Designing a nanobody against an NTF2-related export protein

The target is an NTF2-related export protein from Trypanosomatidae.

Target sequence: MSEYADCTEVAKKALEFRQQFYQLLDNPERRGDIVALYAPNTPLLCEWNGHALPDTASIAAYLGGLPRTNHKVDCVDAQPLPGNERADSFLMTVHGVVTYDDEHKREFFQRFVIRKVEERYYIMNDYYRWLSEKE

Starting nanobody, numbered sequentially along the chain: QVQLAESGGGLVQPGGSLRLSCSASGGSFDFNYMGWYRQAPGKQRELVASILLGLNTITNYADSVKGRFTISRDNVEKRVYLEMNNLKPEDTAVYYCNAERGSGSYWGQGTQVTVSS

In silico complex, binder last:
Amino acid sequence: MSEYADCTEVAKKALEFRQQFYQLLDNPERRGDIVALYAPNTPLLCEWNGHALPDTASIAAYLGGLPRTNHKVDCVDAQPLPGNERADSFLMTVHGVVTYDDEHKREFFQRFVIRKVEERYYIMNDYYRWLSEKE
Amino acid sequence: QVQLAESGGGLVQPGGSLRLSCSASGGSFDFNYMGWYRQAPGKQRELVASILLGLNTITNYADSVKGRFTISRDNVEKRVYLEMNNLKPEDTAVYYCNAERGSGSYWGQGTQVTVSS
């Protein structure tokens, strides 16, 4: 299988993951379910706007405190990590605009490291930050 | 347009079991989210159970039904089920099927579940 086929497969998985992630994040009633996407029972390397989030409990607390969000994703890029023949681990970056409470816009960047463990894909690393205020 | 239909409701004694079914017509069965909600008289509608498809499949249950209810999806029959065991009087409500695809959200007409002591 060529390197391009692996990259195509990773791109498809990244788009599916992006849809699921922001669908949960942007819906306050379902946001709590987002914790299931993070690797359980292991230290995480996660940071949101300077806040270190080293486990699923800290993820749940931080995200649960956010107001209503709407993420408009402009770009998704993804690439397989070394030593992965079937795209079981990949790096994914997201760029777009987040709106808080339908009023305050920020440009955002988010980077994920995602690893398949058994039959599920988990976030191992998550870096989220605002880039600029849009209005 | 897409129409959802619930079935399987009825009257049951406490401790009994029911299986609710939800089917879709008038469109494709490519929903990424399906869930069961319920509304008792005088109360707000609440989530009972849901299944979210994606790179991972995620199920969620209300605390009041964990261990008693099970949501499942049958891709061949194109149905979503809610298996309800050990039913209690407080489970009495109209149960609604909800499904989402893209920005579209679809609801059934509801099916009555009555648990009489």

Every structure and outcome here is computed, and none comes from measurement.

The first variant is L55Q. In the starting design, our initial reference, CDR2 residue Leu55 packs against the target's Lys13, Phe17 and Tyr121. In terms of predicted binding, L55Q is a large step backward. No reliable pose emerges, but a polar amide is probably a poor substitute for a hydrocarbon beside aromatic rings.

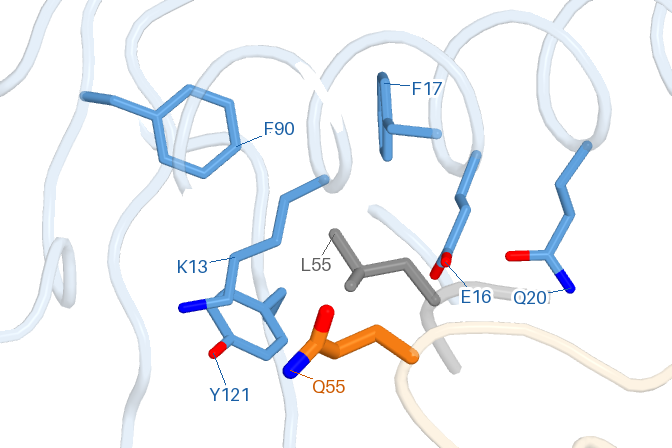
L55Q overlaid on the reference pose near Lys13, Phe17 and Tyr121, with the old side chain gray, the new one orange and target residues blue. Each close-up shows one of several predicted models, with close polar atoms joined by dashes; the text follows the consensus of the predictions, so the two can differ.

L55G removes the same leucine side chain from the target's Lys13, Phe17 and Tyr121. This variant is predicted to lose much of its affinity. Again the pose is uncertain. Glycine adds no polar side chain, so the simple loss of nonpolar packing, perhaps with a floppier loop, seems enough to do the damage.

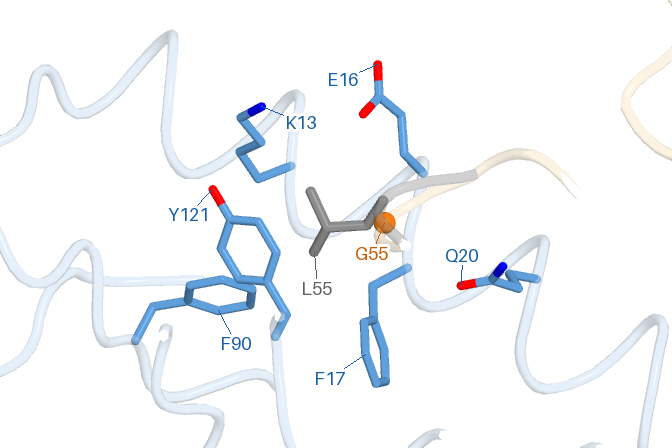
L55G with target residues Lys13, Phe17 and Tyr121.

L52H changes a CDR2 leucine that rests against Gln20 and Leu24 on a target helix. If this mutation is made, binding is likely to be better. His52 keeps the Leu24 contact, while hydrogen bonds appear from the binder's Tyr37 and Asn98 to target Arg30, and from the Leu55 backbone to target Gln20. Binder Asn56 stops packing on target Arg120. The benefit may come from the way the surrounding interface settles. L52H becomes the reference.

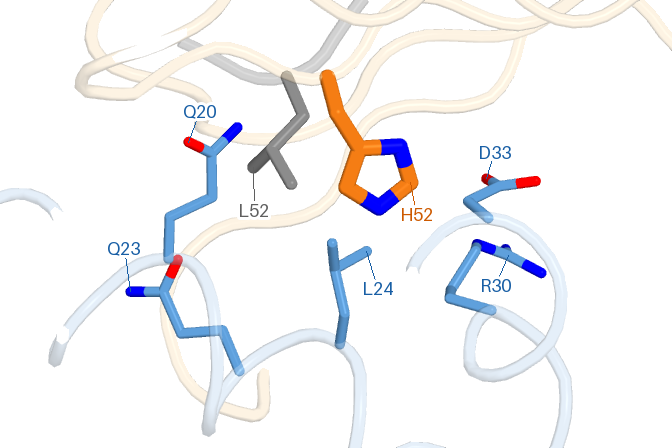
L52H with target residues Gln20, Leu24 and Arg30.

G54T adds a side chain at CDR2 Gly54, which only grazes the target's Gln20. Predicted binding falls below that of the reference. Thr54 packs against Gln20 and hydrogen bonds to it, but the bond from the Leu55 backbone to Gln20 disappears. A new contact can displace an existing one, and the loop may need glycine's conformational freedom here.

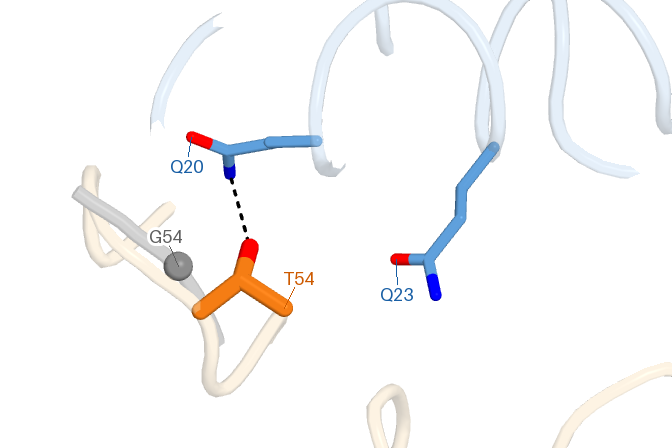
G54T with target residues Gln20 and Gln23.

Y33S/L53T alters CDR1 Tyr33, which lies against the target's Arg30, and CDR2 Leu53, which brushes Gln20. The variant loses affinity in the prediction. Both new side chains make only glancing contact. Binder Asn32 moves its hydrogen bond from target Gln23 to Gln19, binder Ser50 gains one to target Asp33, and the Leu55 backbone loses its bond to Gln20. Removing the ring from Arg30 is a plausible cost, though the two mutations cannot be separated.

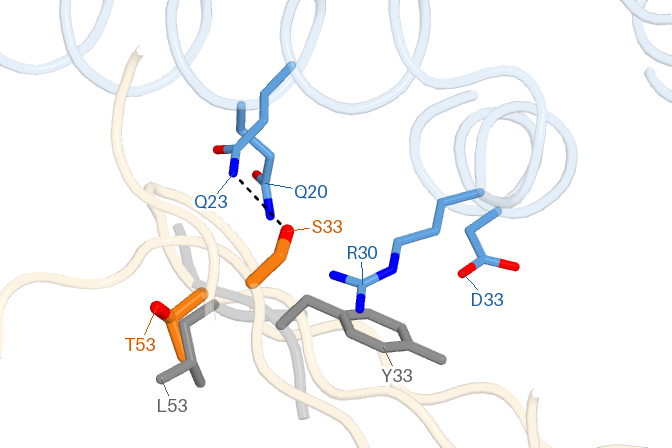
Y33S/L53T with target residues Gln20, Gln23, Arg30 and Asp33.

Y33W/N56D replaces Tyr33, the partner of target Arg30, together with CDR2 Asn56. This asparagine packs against the target's Leu37 and Tyr121, hydrogen bonds to the Tyr121 backbone, and uses its own backbone to bond to Gln20. With these mutations, binding is likely to be far poorer. No dependable pose is found. Aspartate lacks the amide's hydrogen bond donor and brings charge into a close-packed site, but the larger tryptophan could also be responsible.

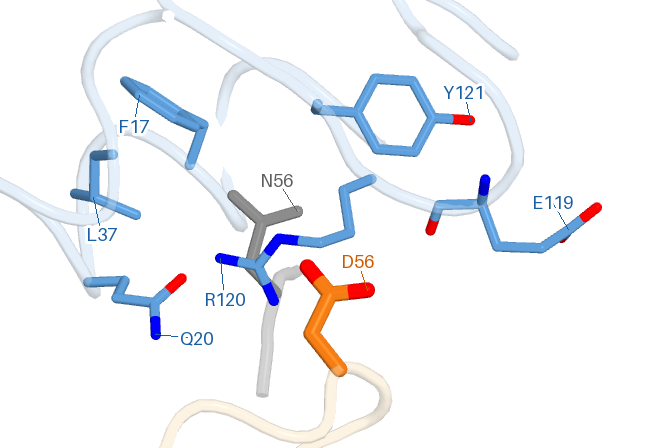
N56D overlaid on the reference pose near target residues Gln20, Leu37 and Tyr121.

L55Y puts an aromatic ring in place of Leu55, which in this reference contacts the target's Lys13, Glu16, Phe17 and Tyr121 and bonds through its backbone to Gln20. For predicted binding, this is a major setback. Tyr55 retains only the packing on Glu16 and Tyr121. The longer, hydroxyl-tipped side chain apparently cannot sit where leucine does.

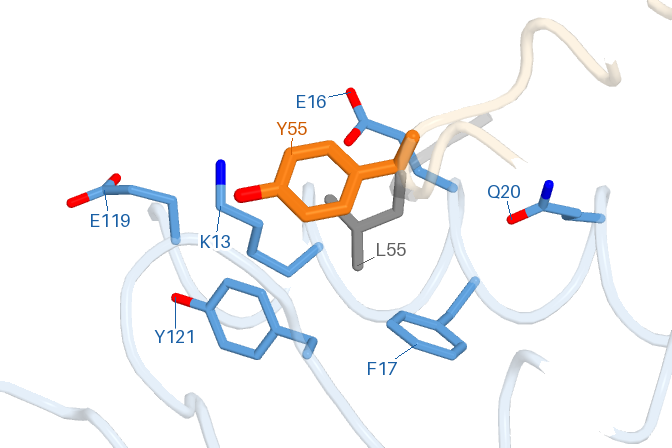
L55Y with target residues Lys13, Glu16, Phe17 and Tyr121.

G54P replaces the glycine that lightly touches target Gln20. The variant's computed affinity drops. Pro54 packs against target Gln19, yet, as with threonine, added contact brings no benefit. Both results suggest that the loop prefers a small, flexible residue at this position.

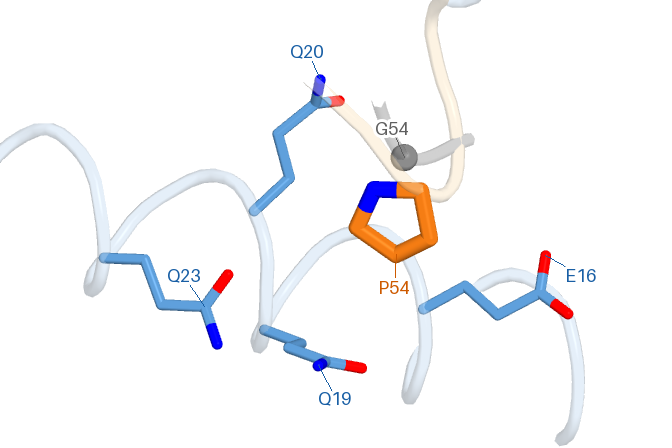
G54P with target residues Gln19 and Gln20.

G54Q/N56M changes that glycine beside Gln20 along with Asn56, which engages the target's Gln20, Leu37 and Tyr121. Binding is expected to be much weaker. The model offers no trustworthy pose. Methionine cannot reproduce the amide's hydrogen bonding, and other replacements of Gly54 are unfavorable on their own, so either mutation or both may contribute.

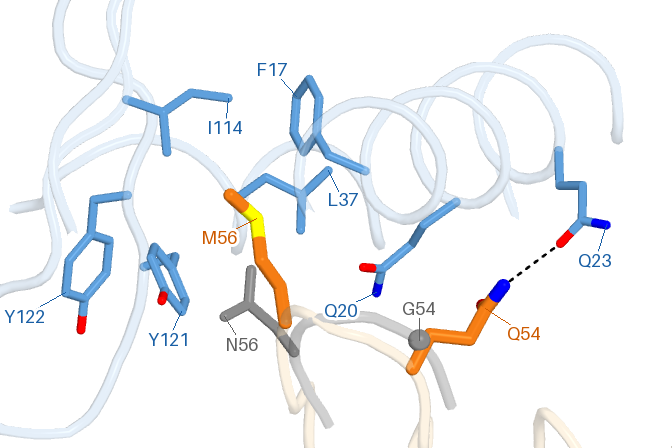
G54Q/N56M with target residues Gln20, Leu37 and Tyr121.

L53R/I58E introduces charges at Leu53, which skims target Gln20, and at CDR2 Ile58, which packs against the target's Ala36 and Leu37. In predicted binding, the pair falls far behind the reference. The binder cannot be placed with confidence. Glutamate would face nonpolar residues near the target's acidic Asp33, a likely mismatch, although the arginine's share is unknown.

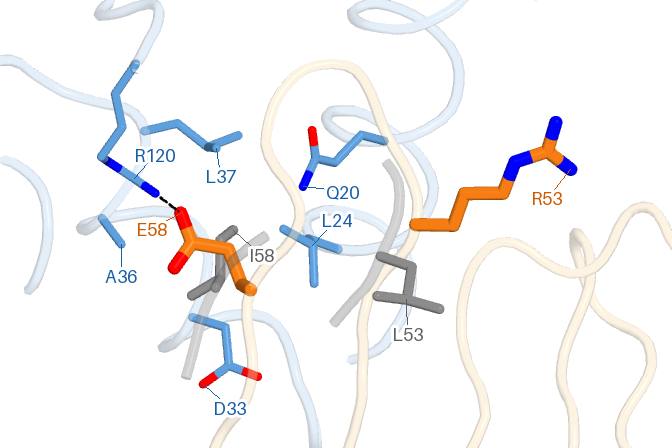
L53R/I58E with target residues Gln20, Asp33, Ala36 and Leu37.

L55F/N98R changes Leu55, in its site among the target's Lys13, Glu16, Phe17 and Tyr121, and CDR3 Asn98, which hydrogen bonds to target Arg30. The variant is predicted to keep about the same affinity. Phe55 preserves leucine's contacts, including the backbone bond to Gln20. Arg98 forms a salt bridge with target Glu29 but also approaches the positive Arg30, so attraction and repulsion may offset each other. Neither mutation is carried forward.

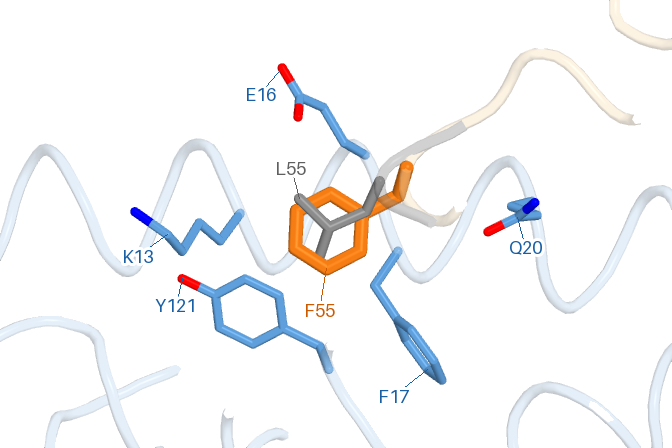
L55F with target residues Lys13, Glu16, Phe17 and Tyr121.

Y33L/L55W exchanges the tyrosine against target Arg30 for leucine, and the leucine against Phe17 and Tyr121 for tryptophan. If both are made, binding is likely to be far worse. There is no convincing pose to inspect. Tryptophan may be too bulky for a site that accommodates tyrosine poorly, and losing the ring at binder position 33 may add to the cost.

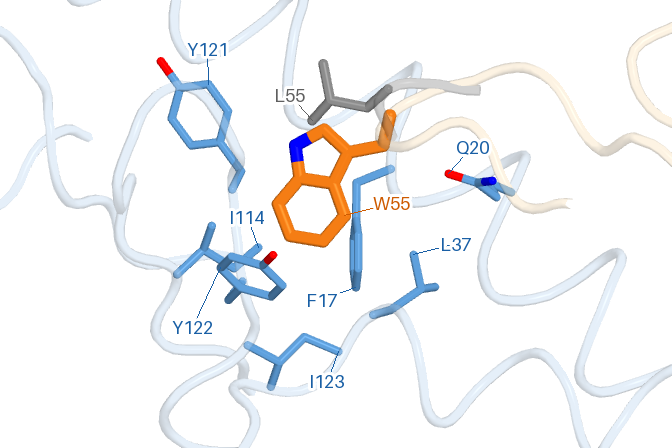
L55W with target residues Phe17, Leu37 and Tyr121.

H52D/I58T replaces His52, which contacts target Leu24, and Ile58, which contacts Ala36 and Leu37. This is a large step down in predicted binding. The pose is unresolved. Both mutations put smaller, polar or charged groups against nonpolar target side chains, which could explain the loss without telling us which matters more.

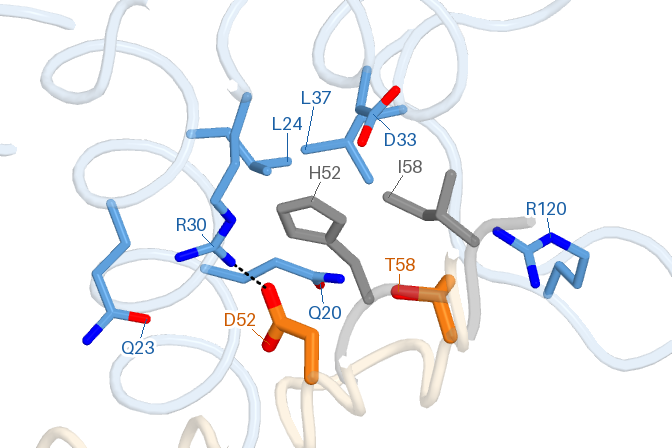
H52D/I58T with target residues Leu24, Asp33 and Leu37.

T57A/S105N changes CDR2 Thr57, whose backbone hydrogen bonds to target Arg120, and CDR3 Ser105, which has no stable contact with the target. The variant is predicted to gain affinity. Ala57 keeps the backbone bond, Asn105 stays out of the interface, and the binder's Tyr37 and Asn98 lose their bonds to target Arg30. These contacts do not explain the gain. Both mutations join L52H in the new reference.

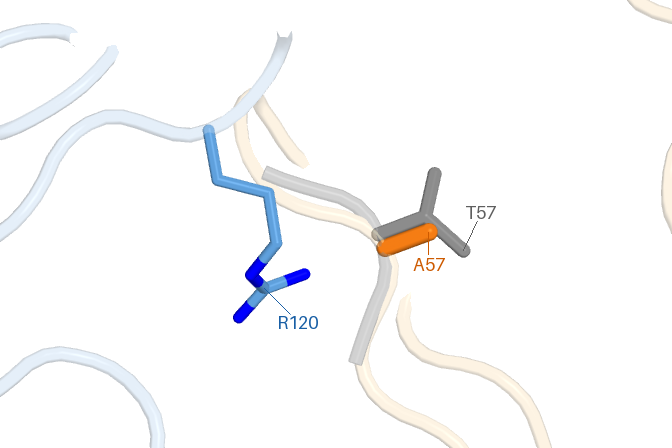
T57A with target residue Arg120.

L55F is now tried alone, on a reference in which Leu55 packs against the target's Glu16, Phe17 and Tyr121. Binding is likely to be poorer. Phe55 keeps these partners and reaches Lys13 as well, but the binder's Asn56 loses its packing on Tyr121. The ring may crowd its neighbor. The earlier neutral result includes N98R and comes from a different reference, so it does not show that phenylalanine is harmless.

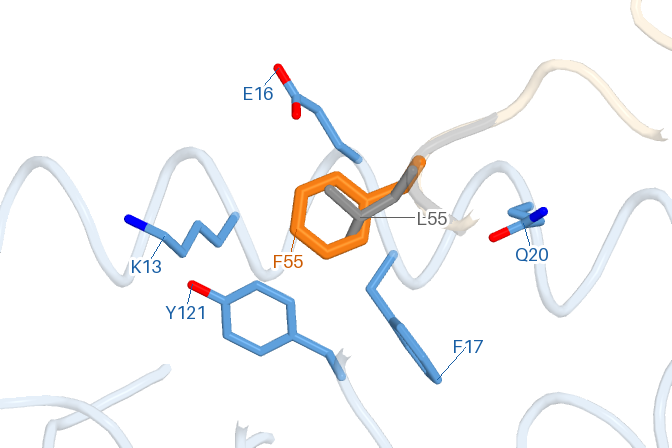
L55F with target residues Lys13, Glu16, Phe17 and Tyr121.

Y33F/L55K alters Tyr33, which now packs against the target's Leu24 and Arg30 and hydrogen bonds to Asp33, and Leu55, which lies against Glu16, Phe17 and Tyr121. Predicted binding ends up far below the reference. No credible pose is obtained. Phenylalanine lacks the hydroxyl that presumably bonds to Asp33, while lysine brings charge to a site that seems to favor a hydrocarbon. Either could hurt.

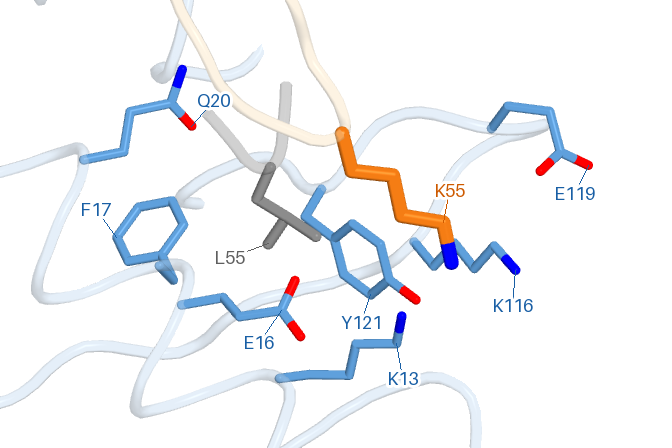
L55K overlaid on the reference pose near target residues Glu16, Phe17 and Tyr121.

N32K/H52A changes CDR1 Asn32, which hydrogen bonds to target Gln23, and His52, which in this reference bonds to Gln20 and packs against Gln20 and Leu24. The variant gains affinity in the prediction. Lys32 lies against Gln23, and Ala52 only just reaches Gln20. Binder Asn56 gains packing and a hydrogen bond with target Arg120, while the Ala57 backbone loses its bond there. A smaller residue at 52 may let CDR2 settle more favorably, but neither mutation is tested alone. This variant becomes the reference.

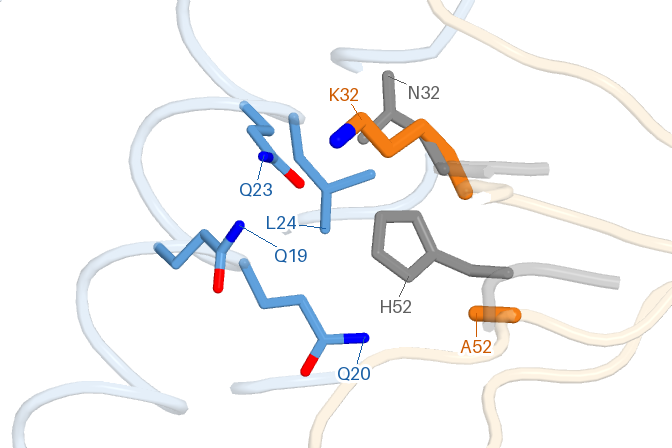
N32K/H52A with target residues Gln20, Gln23 and Leu24.

N56W/I58K replaces Asn56, now bonded to the target's Gln20, Arg120 and Tyr121 backbone and packed against Leu37, Arg120 and Tyr121, and Ile58, which rests on Asp33, Ala36 and Leu37. With this pair, binding is likely to be much poorer. No firm pose results. Tryptophan is probably too large to fit in asparagine's place, and lysine may suit the nonpolar patch poorly despite the nearby Asp33.

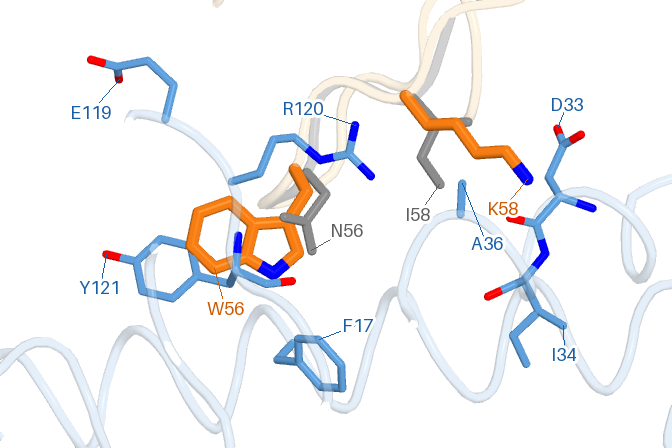
N56W/I58K overlaid on the reference pose near target residues Asp33, Ala36, Arg120 and Tyr121.

The best design overall is therefore the N32K/H52A variant, which differs from the start by N32K/L52A/T57A/S105N. It is predicted to bind far better than the starting nanobody, with moderate confidence in the modelled interface.

Final sequence: QVQLAESGGGLVQPGGSLRLSCSASGGSFDFKYMGWYRQAPGKQRELVASIALGLNAITNYADSVKGRFTISRDNVEKRVYLEMNNLKPEDTAVYYCNAERGSGNYWGQGTQVTVSS

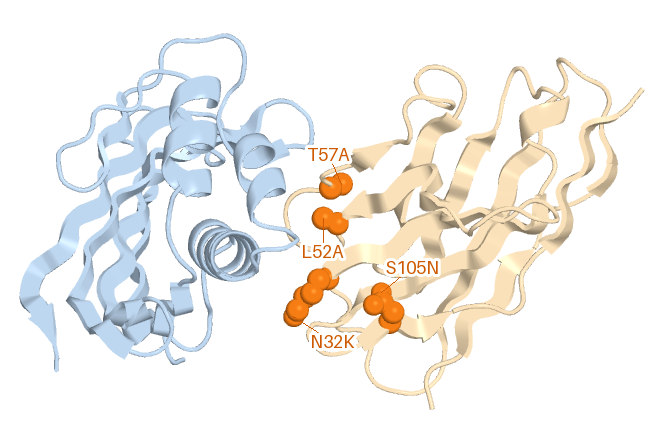
The final complex, with the target pale blue, the binder pale orange and side chains that differ from the start as orange spheres.

The predictions favor an interface centered on CDR2. Binder position 55 prefers a medium-sized aliphatic side chain, leucine, against the target's Glu16, Phe17 and Tyr121; glycine, glutamine and aromatic rings all do worse as single mutations. Position 56 appears to suit a small, neutral amide that hydrogen bonds among Gln20, Arg120 and the Tyr121 backbone, and position 58 a nonpolar side chain against Ala36 and Leu37. Tyrosine at binder position 33 combines packing on target Leu24 and Arg30 with a bond to Asp33. The evidence for 33, 56 and 58 comes only from paired mutations. Binder Asn60 bonds to target Asp33 and Glu100 forms a salt bridge with Arg30, although neither is varied.

The favored design keeps glycine at 54 and accepts alanine at 52 and 57, with lysine at 32 against target Gln23. The predictions argue against adding a side chain at 54, putting bulk or polarity at 55, giving up the amide at 56, or placing charge against the nonpolar patch at 58. An extra contact is no guarantee of better predicted binding, especially when a neighbor loses one in exchange.